# Mutating a minibinder against muconolactone Delta-isomerase

A valine on a loop of muconolactone Delta-isomerase offers a hydrophobic foothold at a site otherwise rich in positive charges. The binder facing it is a 94-residue helical miniprotein.

Target: MEFLVRQENRMPVMPAEEAARIKAAEREYAQQLRDRGILRRLWRVPGTRTAIGWYEADDATELHDVLSGLPTFPWQTITVEALATHPQEQPLRRE

Starting binder: SEEFYDLGEKGKYYIKKLKKMLETVEDKTLRGAIQALIYLLENGLISEERIKALKAFVVAYAIKEGLFDDNAVEVLMKILFDIEDIIEEMKAAQ

Folding the sequences together gives this model.
Amino acid sequence: MEFLVRQENRMPVMPAEEAARIKAAEREYAQQLRDRGILRRLWRVPGTRTAIGWYEADDATELHDVLSGLPTFPWQTITVEALATHPQEQPLRRE
Amino acid sequence: SEEFYDLGEKGKYYIKKLKKMLETVEDKTLRGAIQALIYLLENGLISEERIKALKAFVVAYAIKEGLFDDNAVEVLMKILFDIEDIIEEMKAAQ
Repeated sequence: MEFLVRQENRMPVMPAEEAARIKAAEREYAQQLRDRGILRRLWRVPGTRTAIGWYEADDATELHDVLSGLPTFPWQTITVEALATHPQEQPLRRE
Repeated sequence: SEEFYDLGEKGKYYIKKLKKMLETVEDKTLRGAIQALIYLLENGLISEERIKALKAFVVAYAIKEGLFDDNAVEVLMKILFDIEDIIEEMKAAQ
């Protein structure tokens, strides 16, 4: 299943060394998700603290486990839209 | 009327962090934004209106110059968002 995920990250200002460590851990975690084919694409929304991600997971439980494993998860407000294949994308379409 | 907020110890922390950023940031526009925020913090002039305006300025500049991944822009924006969150909490307590 594919999901469109919006993540507002309210991680507070903290000492630079701690922030860098958390940011590096999150970058590494995201790379593992890309390598597993789970995180397909990620965007920033300019002027906000929101990222939009295209995720692929077997179900909502796997997606929840994936998102809850993010180092900054405790500071995030997350919305999820499950996506279905549009009829115009399906190979059974003729004409 | 414009209402000003005292950020207490967090305000002192932001001033220290912002002054340290000025040691390495060379972009004159970003330096100006950082200095403006320090001025507001040091003089008790933090208001919802002024923080919103400064944030809008930094966002517009970052869009124009393609600087959204710039480290100084990221830290400055995070401080501005942090201040907005504190203001909202203080307003809710009123």

All structures and outcomes here are computed predictions, untested by experiment. Each mutant is compared with the template, the best binder so far, and mutations always refer to the binder.

## Lys17Glu/Ile79Phe/Asp82Ile

Is Lys17Glu/Ile79Phe/Asp82Ile predicted to enhance, reduce or preserve affinity?

Result: Reduce it greatly. In the template, Lys17 and Asp82 rest against target Val13, which Ile79 grazes. The mutant cannot be placed reliably, and no single mutation can be blamed.

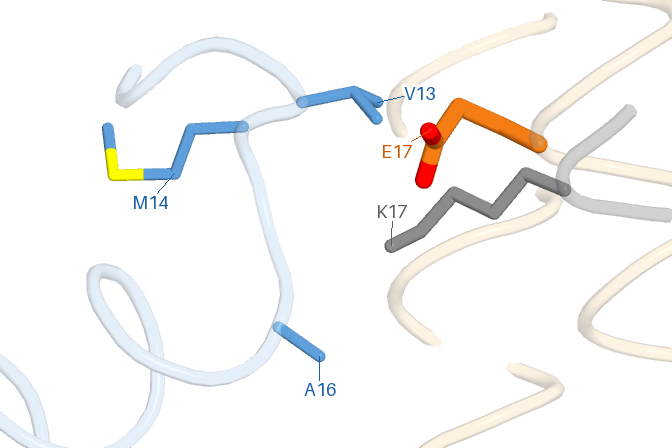
Lys17Glu laid onto the template's pose, with the old side chain gray, the new one orange and target Val13, Met14 and Ala16 blue. Each close-up shows one of several predicted models, with close polar atoms joined by dashes; the description keeps to bonds found in a majority of the models.

## Tyr13Trp/Asp85Trp

Should Tyr13Trp/Asp85Trp get priority when choosing binders to make?

Result: No, predicted binding falls sharply. Binder Tyr13 normally touches target Val13 and hydrogen-bonds to the target's Met14 backbone, while binder Asp85 forms salt bridges with target Arg10 and Arg49. With both replaced, the binding geometry is uncertain.

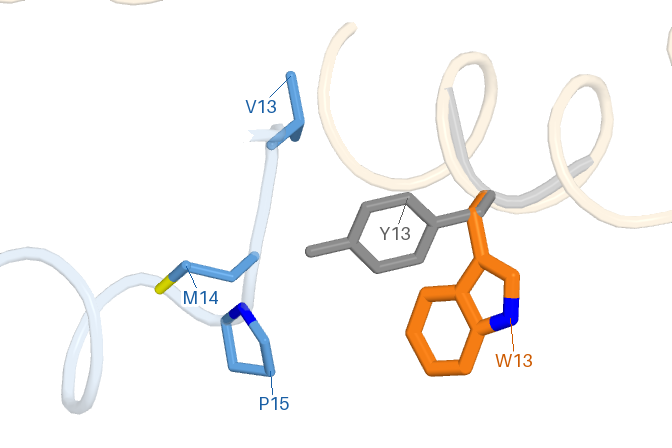
Tyr13Trp laid onto the template's pose beside target Val13, Met14 and Pro15.

## Asp85Trp

Would dropping Asp85Trp alone from a test panel mean missing a better binder?

Result: No, modelled binding declines steeply. No dependable complex emerges even with binder Tyr13 intact. Bulky, neutral tryptophan probably cannot replace a carboxylate beside target Arg10 and Arg49.

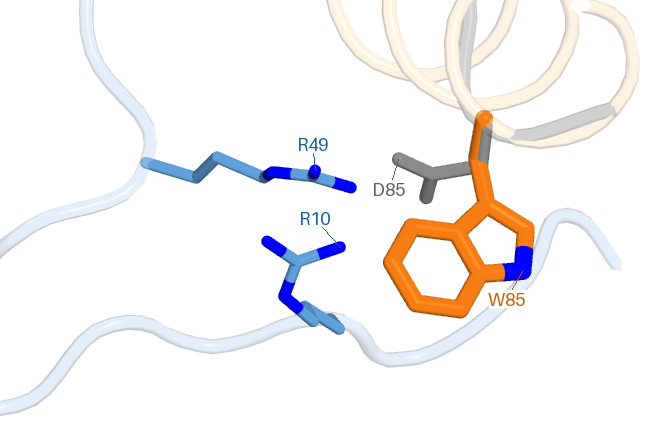
Asp85Trp laid onto the template's pose beside target Arg10 and Arg49.

## Ile79Arg/Asp85Phe

Up, down or flat: where does Ile79Arg/Asp85Phe send predicted binding?

Result: Far down. The acid facing the target's arginines is again removed, and the pose is again uncertain. An added positive charge near target Val13 may also hurt, but its effect is not isolated.

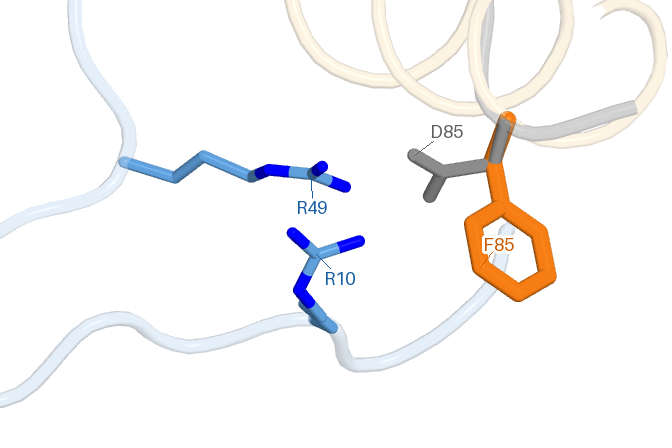
Asp85Phe laid onto the template's pose beside target Arg10 and Arg49.

## Lys17Val/Lys78Asn

Does Lys17Val/Lys78Asn lose or gain predicted affinity?

Result: It gains a great deal and becomes the template. Binder Val17 keeps the packing against target Val13, while Asn78 only brushes target Met11, Val13 and Arg49. Elsewhere, binder Tyr13 gains a hydrogen bond to the target's Val13 backbone, Phe68 meets target Arg44, and the Asp69 backbone bonds to target Lys23. Shedding lysines plausibly eases repulsion from this positive site, though neither mutation is tested alone.

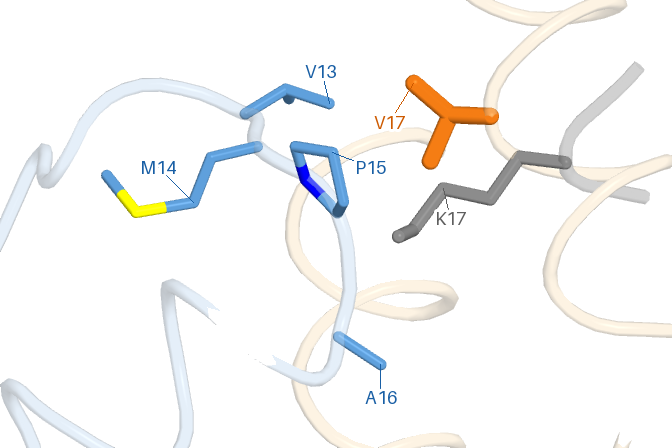
Lys17Val beside target Val13, Met14, Pro15 and Ala16.

## Phe68Glu

Is Phe68Glu computed to be affinity-enhancing, affinity-reducing or neutral?

Result: Affinity-enhancing, so it is carried forward. This binder loop residue trades packing against target Arg44 and Pro46 for a backbone hydrogen bond to that arginine. Neighbouring Asp69 gains a salt bridge with target Arg27. A more acidic loop probably suits these basic surroundings.

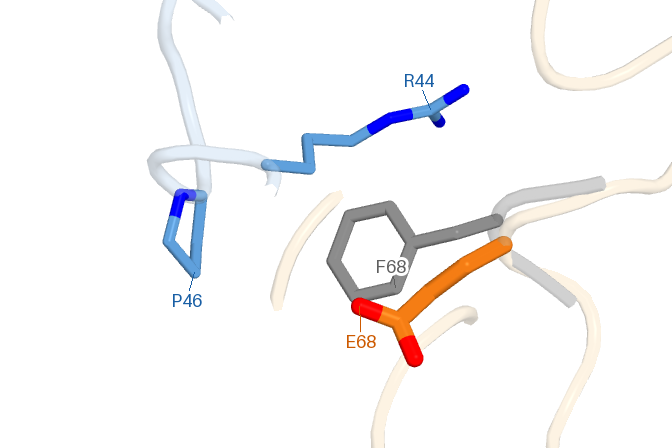
Phe68Glu beside target Arg44 and Pro46.

## Glu68Gly/Phe81Ile

Does Glu68Gly/Phe81Ile deserve priority?

Result: No, expected binding falls sharply. Gly68 loses the bond to target Arg44, and Ile81 touches target Thr48 and Arg49 but no longer Gly47. Binder Lys55 and Met77 reach that glycine as Val59 leaves it, and binder Asp69 loses its salt bridges. A floppier loop, a smaller packing surface or both may be responsible.

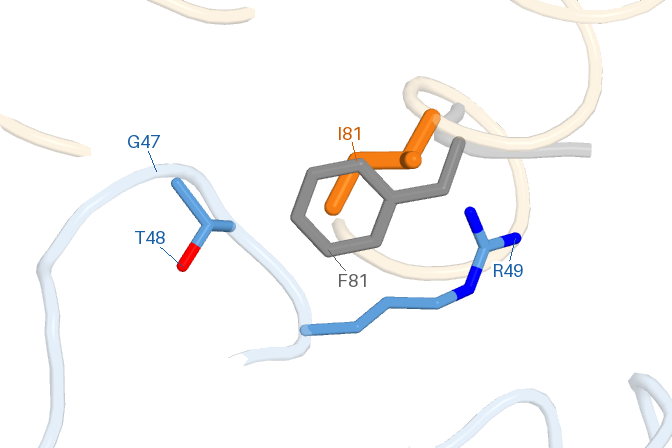
Phe81Ile beside target Gly47, Thr48 and Arg49.

## Asn71Trp/Ile79Gln

If Asn71Trp/Ile79Gln is left off the panel, is a better binder missed?

Result: No, predicted binding is far weaker. In the template's fourth helix, Asn71 touches target Ala20 and hydrogen-bonds to target Lys23, while Ile79 lies against target Val13. Either mutation could spoil this fit, but the mutant's placement is too uncertain to tell.

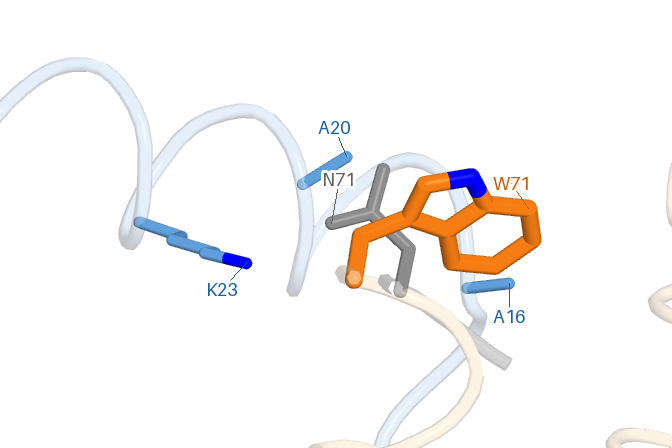
Asn71Trp beside target Ala16, Ala20 and Lys23.

## Glu74Asp

Is modelled binding up, down or flat with Glu74Asp?

Result: Up, and the mutation joins the template. The shorter acid keeps its salt bridge with target Lys23 but gives up packing there and the bridge to target Arg44. Meanwhile, binder Asn78 gains hydrogen bonds to the target backbone at Met11 and Pro12 and packs against target Val13. The shorter side chain may let the fourth helix settle more snugly.

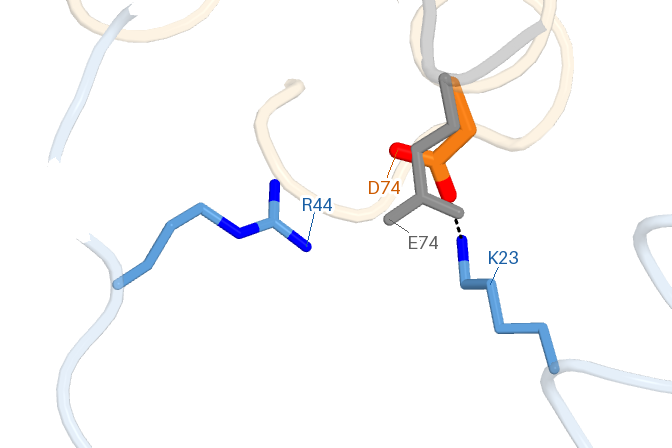
Glu74Asp beside target Lys23 and Arg44.

## Met21Glu

Does Met21Glu lose or gain affinity?

Result: It is predicted to lose some. On the binder's first helix, Glu21 still touches target Ala16 and adds a hydrogen bond to its backbone. However, binder Asn78 loses its bonds to the target backbone, and Asn71 leaves target Ala20. The local gain apparently costs more elsewhere.

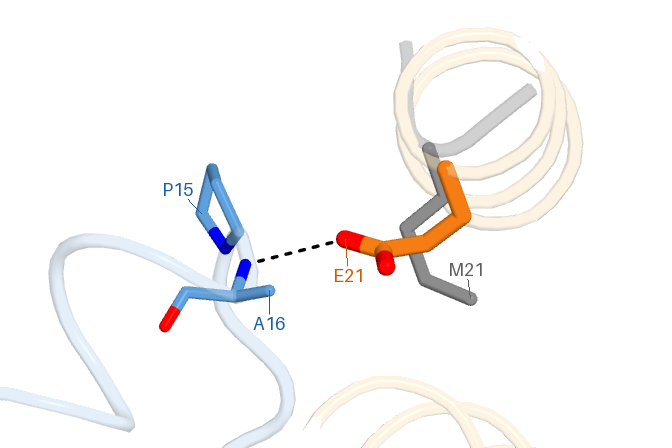
Met21Glu beside target Pro15 and Ala16.

## Asn78Tyr

How should Asn78Tyr be categorised: enhancing, reducing or neutral?

Result: It reduces predicted affinity. Tyrosine leans on target Met11 but gives up the backbone bonds to target Met11 and Pro12 and the packing against Val13. A compact amide seems better matched to this stretch of backbone.

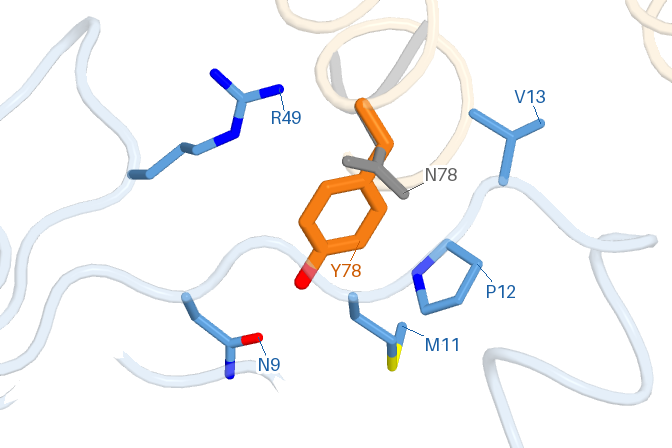
Asn78Tyr beside target Met11, Pro12, Val13 and Arg49.

## Asn71Phe

Should Asn71Phe be prioritised?

Result: No, computed binding falls steeply. The ring packs against target Ala16 and Ala20 but cannot hydrogen-bond to target Lys23. Binder Tyr13, Glu68 and Asp69 also lose hydrogen bonds, suggesting that bulk here disturbs a wider polar network.

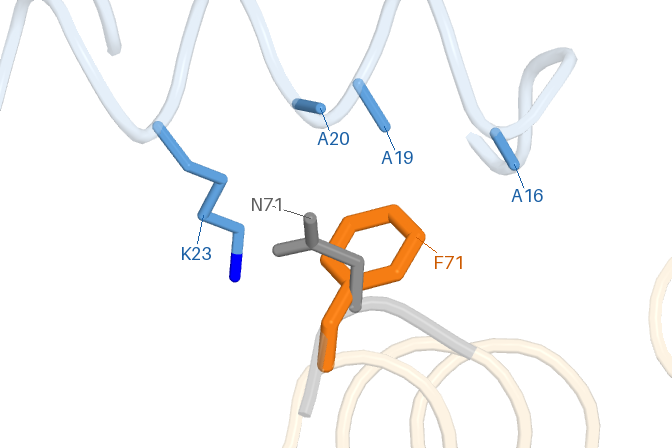
Asn71Phe beside target Ala16, Ala19, Ala20 and Lys23.

## Asp74Pro

Would omitting Asp74Pro mean overlooking a better binder?

Result: No, predicted binding declines. Proline touches target Lys23 without pairing with its charge, and binder Glu68, Asp69 and Asn71 lose contacts too. Lacking a backbone amide hydrogen, proline may distort this part of the helix.

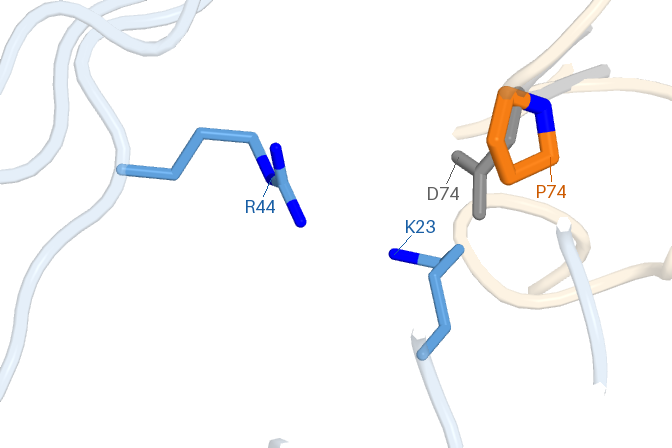
Asp74Pro beside target Lys23 and Arg44.

## Phe81Tyr

Up, down or flat: what does Phe81Tyr do to expected binding?

Result: Down. The ring still covers target Gly47, Thr48 and Arg49, but a hydrogen bond to the Thr48 backbone replaces one from the binder's backbone to Arg49. The contacts do not clearly explain the decline.

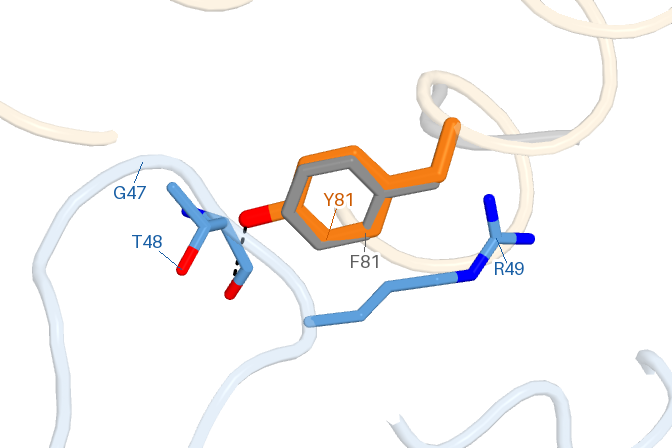
Phe81Tyr beside target Gly47, Thr48 and Arg49.

## Met90Gln

Is affinity lost, gained or preserved with Met90Gln?

Result: Predicted affinity is roughly preserved, and the template stays. Neither side chain makes lasting contact with the target from this spot late in the fourth helix, which probably explains the indifference.

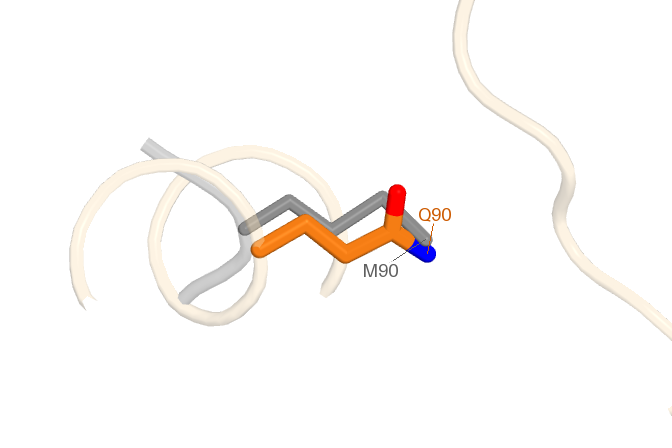
Met90Gln, with no target residue close enough to draw.

## Tyr13Lys

Is Tyr13Lys affinity-enhancing, affinity-reducing or neutral?

Result: Affinity-reducing, as modelled. Lysine keeps the hydrogen bond to the backbone of target Val13 but loses the ring's packing there, and binder Asn78 loosens its hold on target Pro12 and Val13. Both lost packing and added positive charge may contribute.

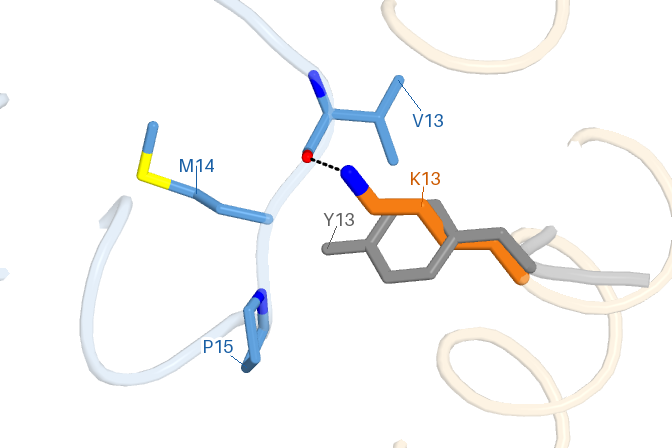
Tyr13Lys beside target Val13, Met14 and Pro15.

## Asn78Val

Does Asn78Val belong among the binders to make first?

Result: No, predicted binding falls. Valine touches target Val13, but its side chain cannot hydrogen-bond to target Met11 or Pro12. Binder Tyr13 also loses its hydrogen bond, and Asp82 its salt bridge with target Arg49. As with tyrosine, packing seems a poor substitute for the amide.

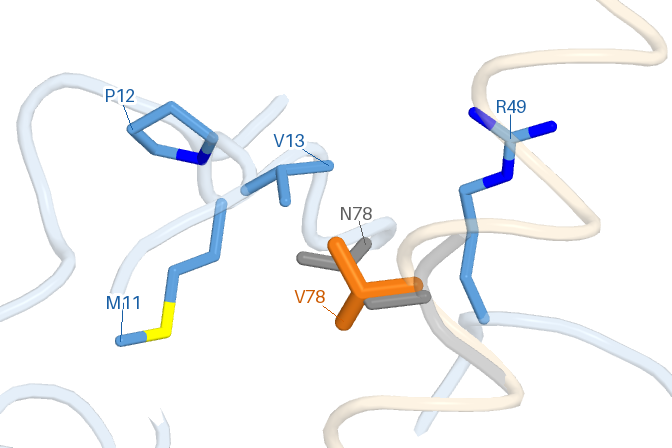
Asn78Val beside target Met11, Pro12, Val13 and Arg49.

## Ile63Glu/Val75Tyr/Asp82Glu

Would dropping Ile63Glu/Val75Tyr/Asp82Glu mean missing a better binder?

Result: Yes, it is predicted to bind better and becomes the template. Where Val75 touches only target Ala16, Tyr75 spreads across target Val13, Met14, Pro15, Ala16 and Ala19 and hydrogen-bonds to the Met14 backbone. Glu82 stays against target Val13, trading the salt bridge with target Arg49 for a bond to the Val13 backbone. Binder position 63 has no stable target contact either way.

In exchange, binder Tyr13 and Asn78 lose bonds to target Val13 and Pro12 respectively, and Asn71 leaves target Ala20. Fuller coverage of the target loop plausibly outweighs this, but no single mutation can take the credit.

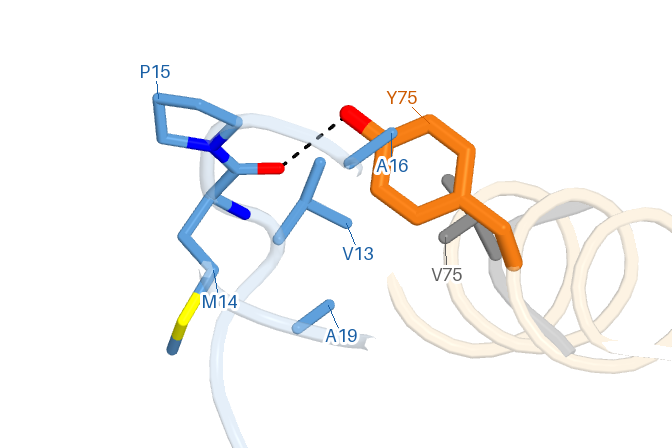
Val75Tyr beside target Val13, Met14, Pro15, Ala16 and Ala19.

## Asp74Ser

Is predicted binding up, down or flat with Asp74Ser?

Result: About flat, so the template stays. In this template Asp74 pairs with target Lys23 and Arg44. Serine instead touches and hydrogen-bonds to that lysine, while binder Glu68 loses its bond to the arginine. A small polar side chain apparently suffices here, even without charge.

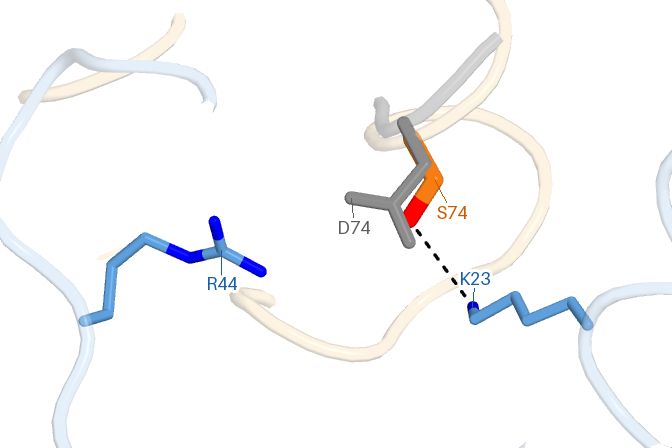
Asp74Ser beside target Lys23 and Arg44.

## What this target wants from a binder

The best design carries Lys17Val/Ile63Glu/Phe68Glu/Glu74Asp/Val75Tyr/Lys78Asn/Asp82Glu. Its interface is confidently modelled, and it is predicted to bind far better than the start.

Final binder: SEEFYDLGEKGKYYIKVLKKMLETVEDKTLRGAIQALIYLLENGLISEERIKALKAFVVAYAEKEGLEDDNAVDYLMNILFEIEDIIEEMKAAQ

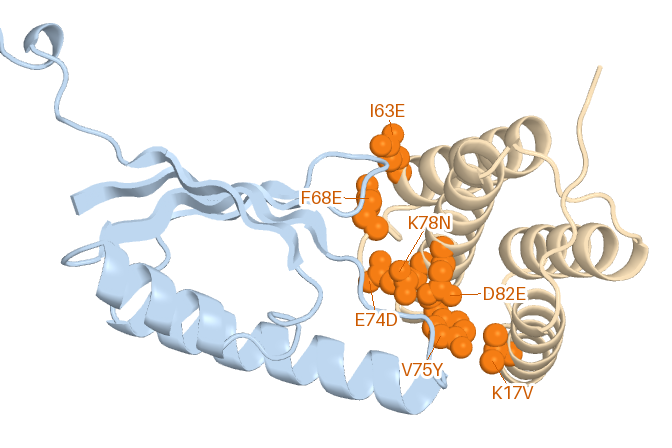
The final complex, with the target pale blue, the binder pale orange and side chains that differ from the start as orange spheres.

The predictions favor an interface carried by the binder's fourth helix and the loop before it. On the charged side, they favor Asp85 facing target Arg10 and Arg49, and acids at binder positions 68 and 69 near target Lys23, Arg27 and Arg44. Target Lys23 is best met by small polar partners: asparagine at 71, and aspartate or serine at 74.

Around target Val13, the favored binder combines packing from Tyr14, Tyr75 and Ile79 with hydrogen bonds from Tyr75, Asn78 and Glu82 to the target backbone. It also keeps its own Tyr13, and holds Phe81 against target Thr48 and Arg49.

The predictions argue against aromatic residues at binder positions 71 and 85, proline at 74, tyrosine or valine at 78, tyrosine at 81 and probably extra positive charge near the site. Acids do not help everywhere, as Met21Glu shows, so each new contact must be weighed against those it displaces.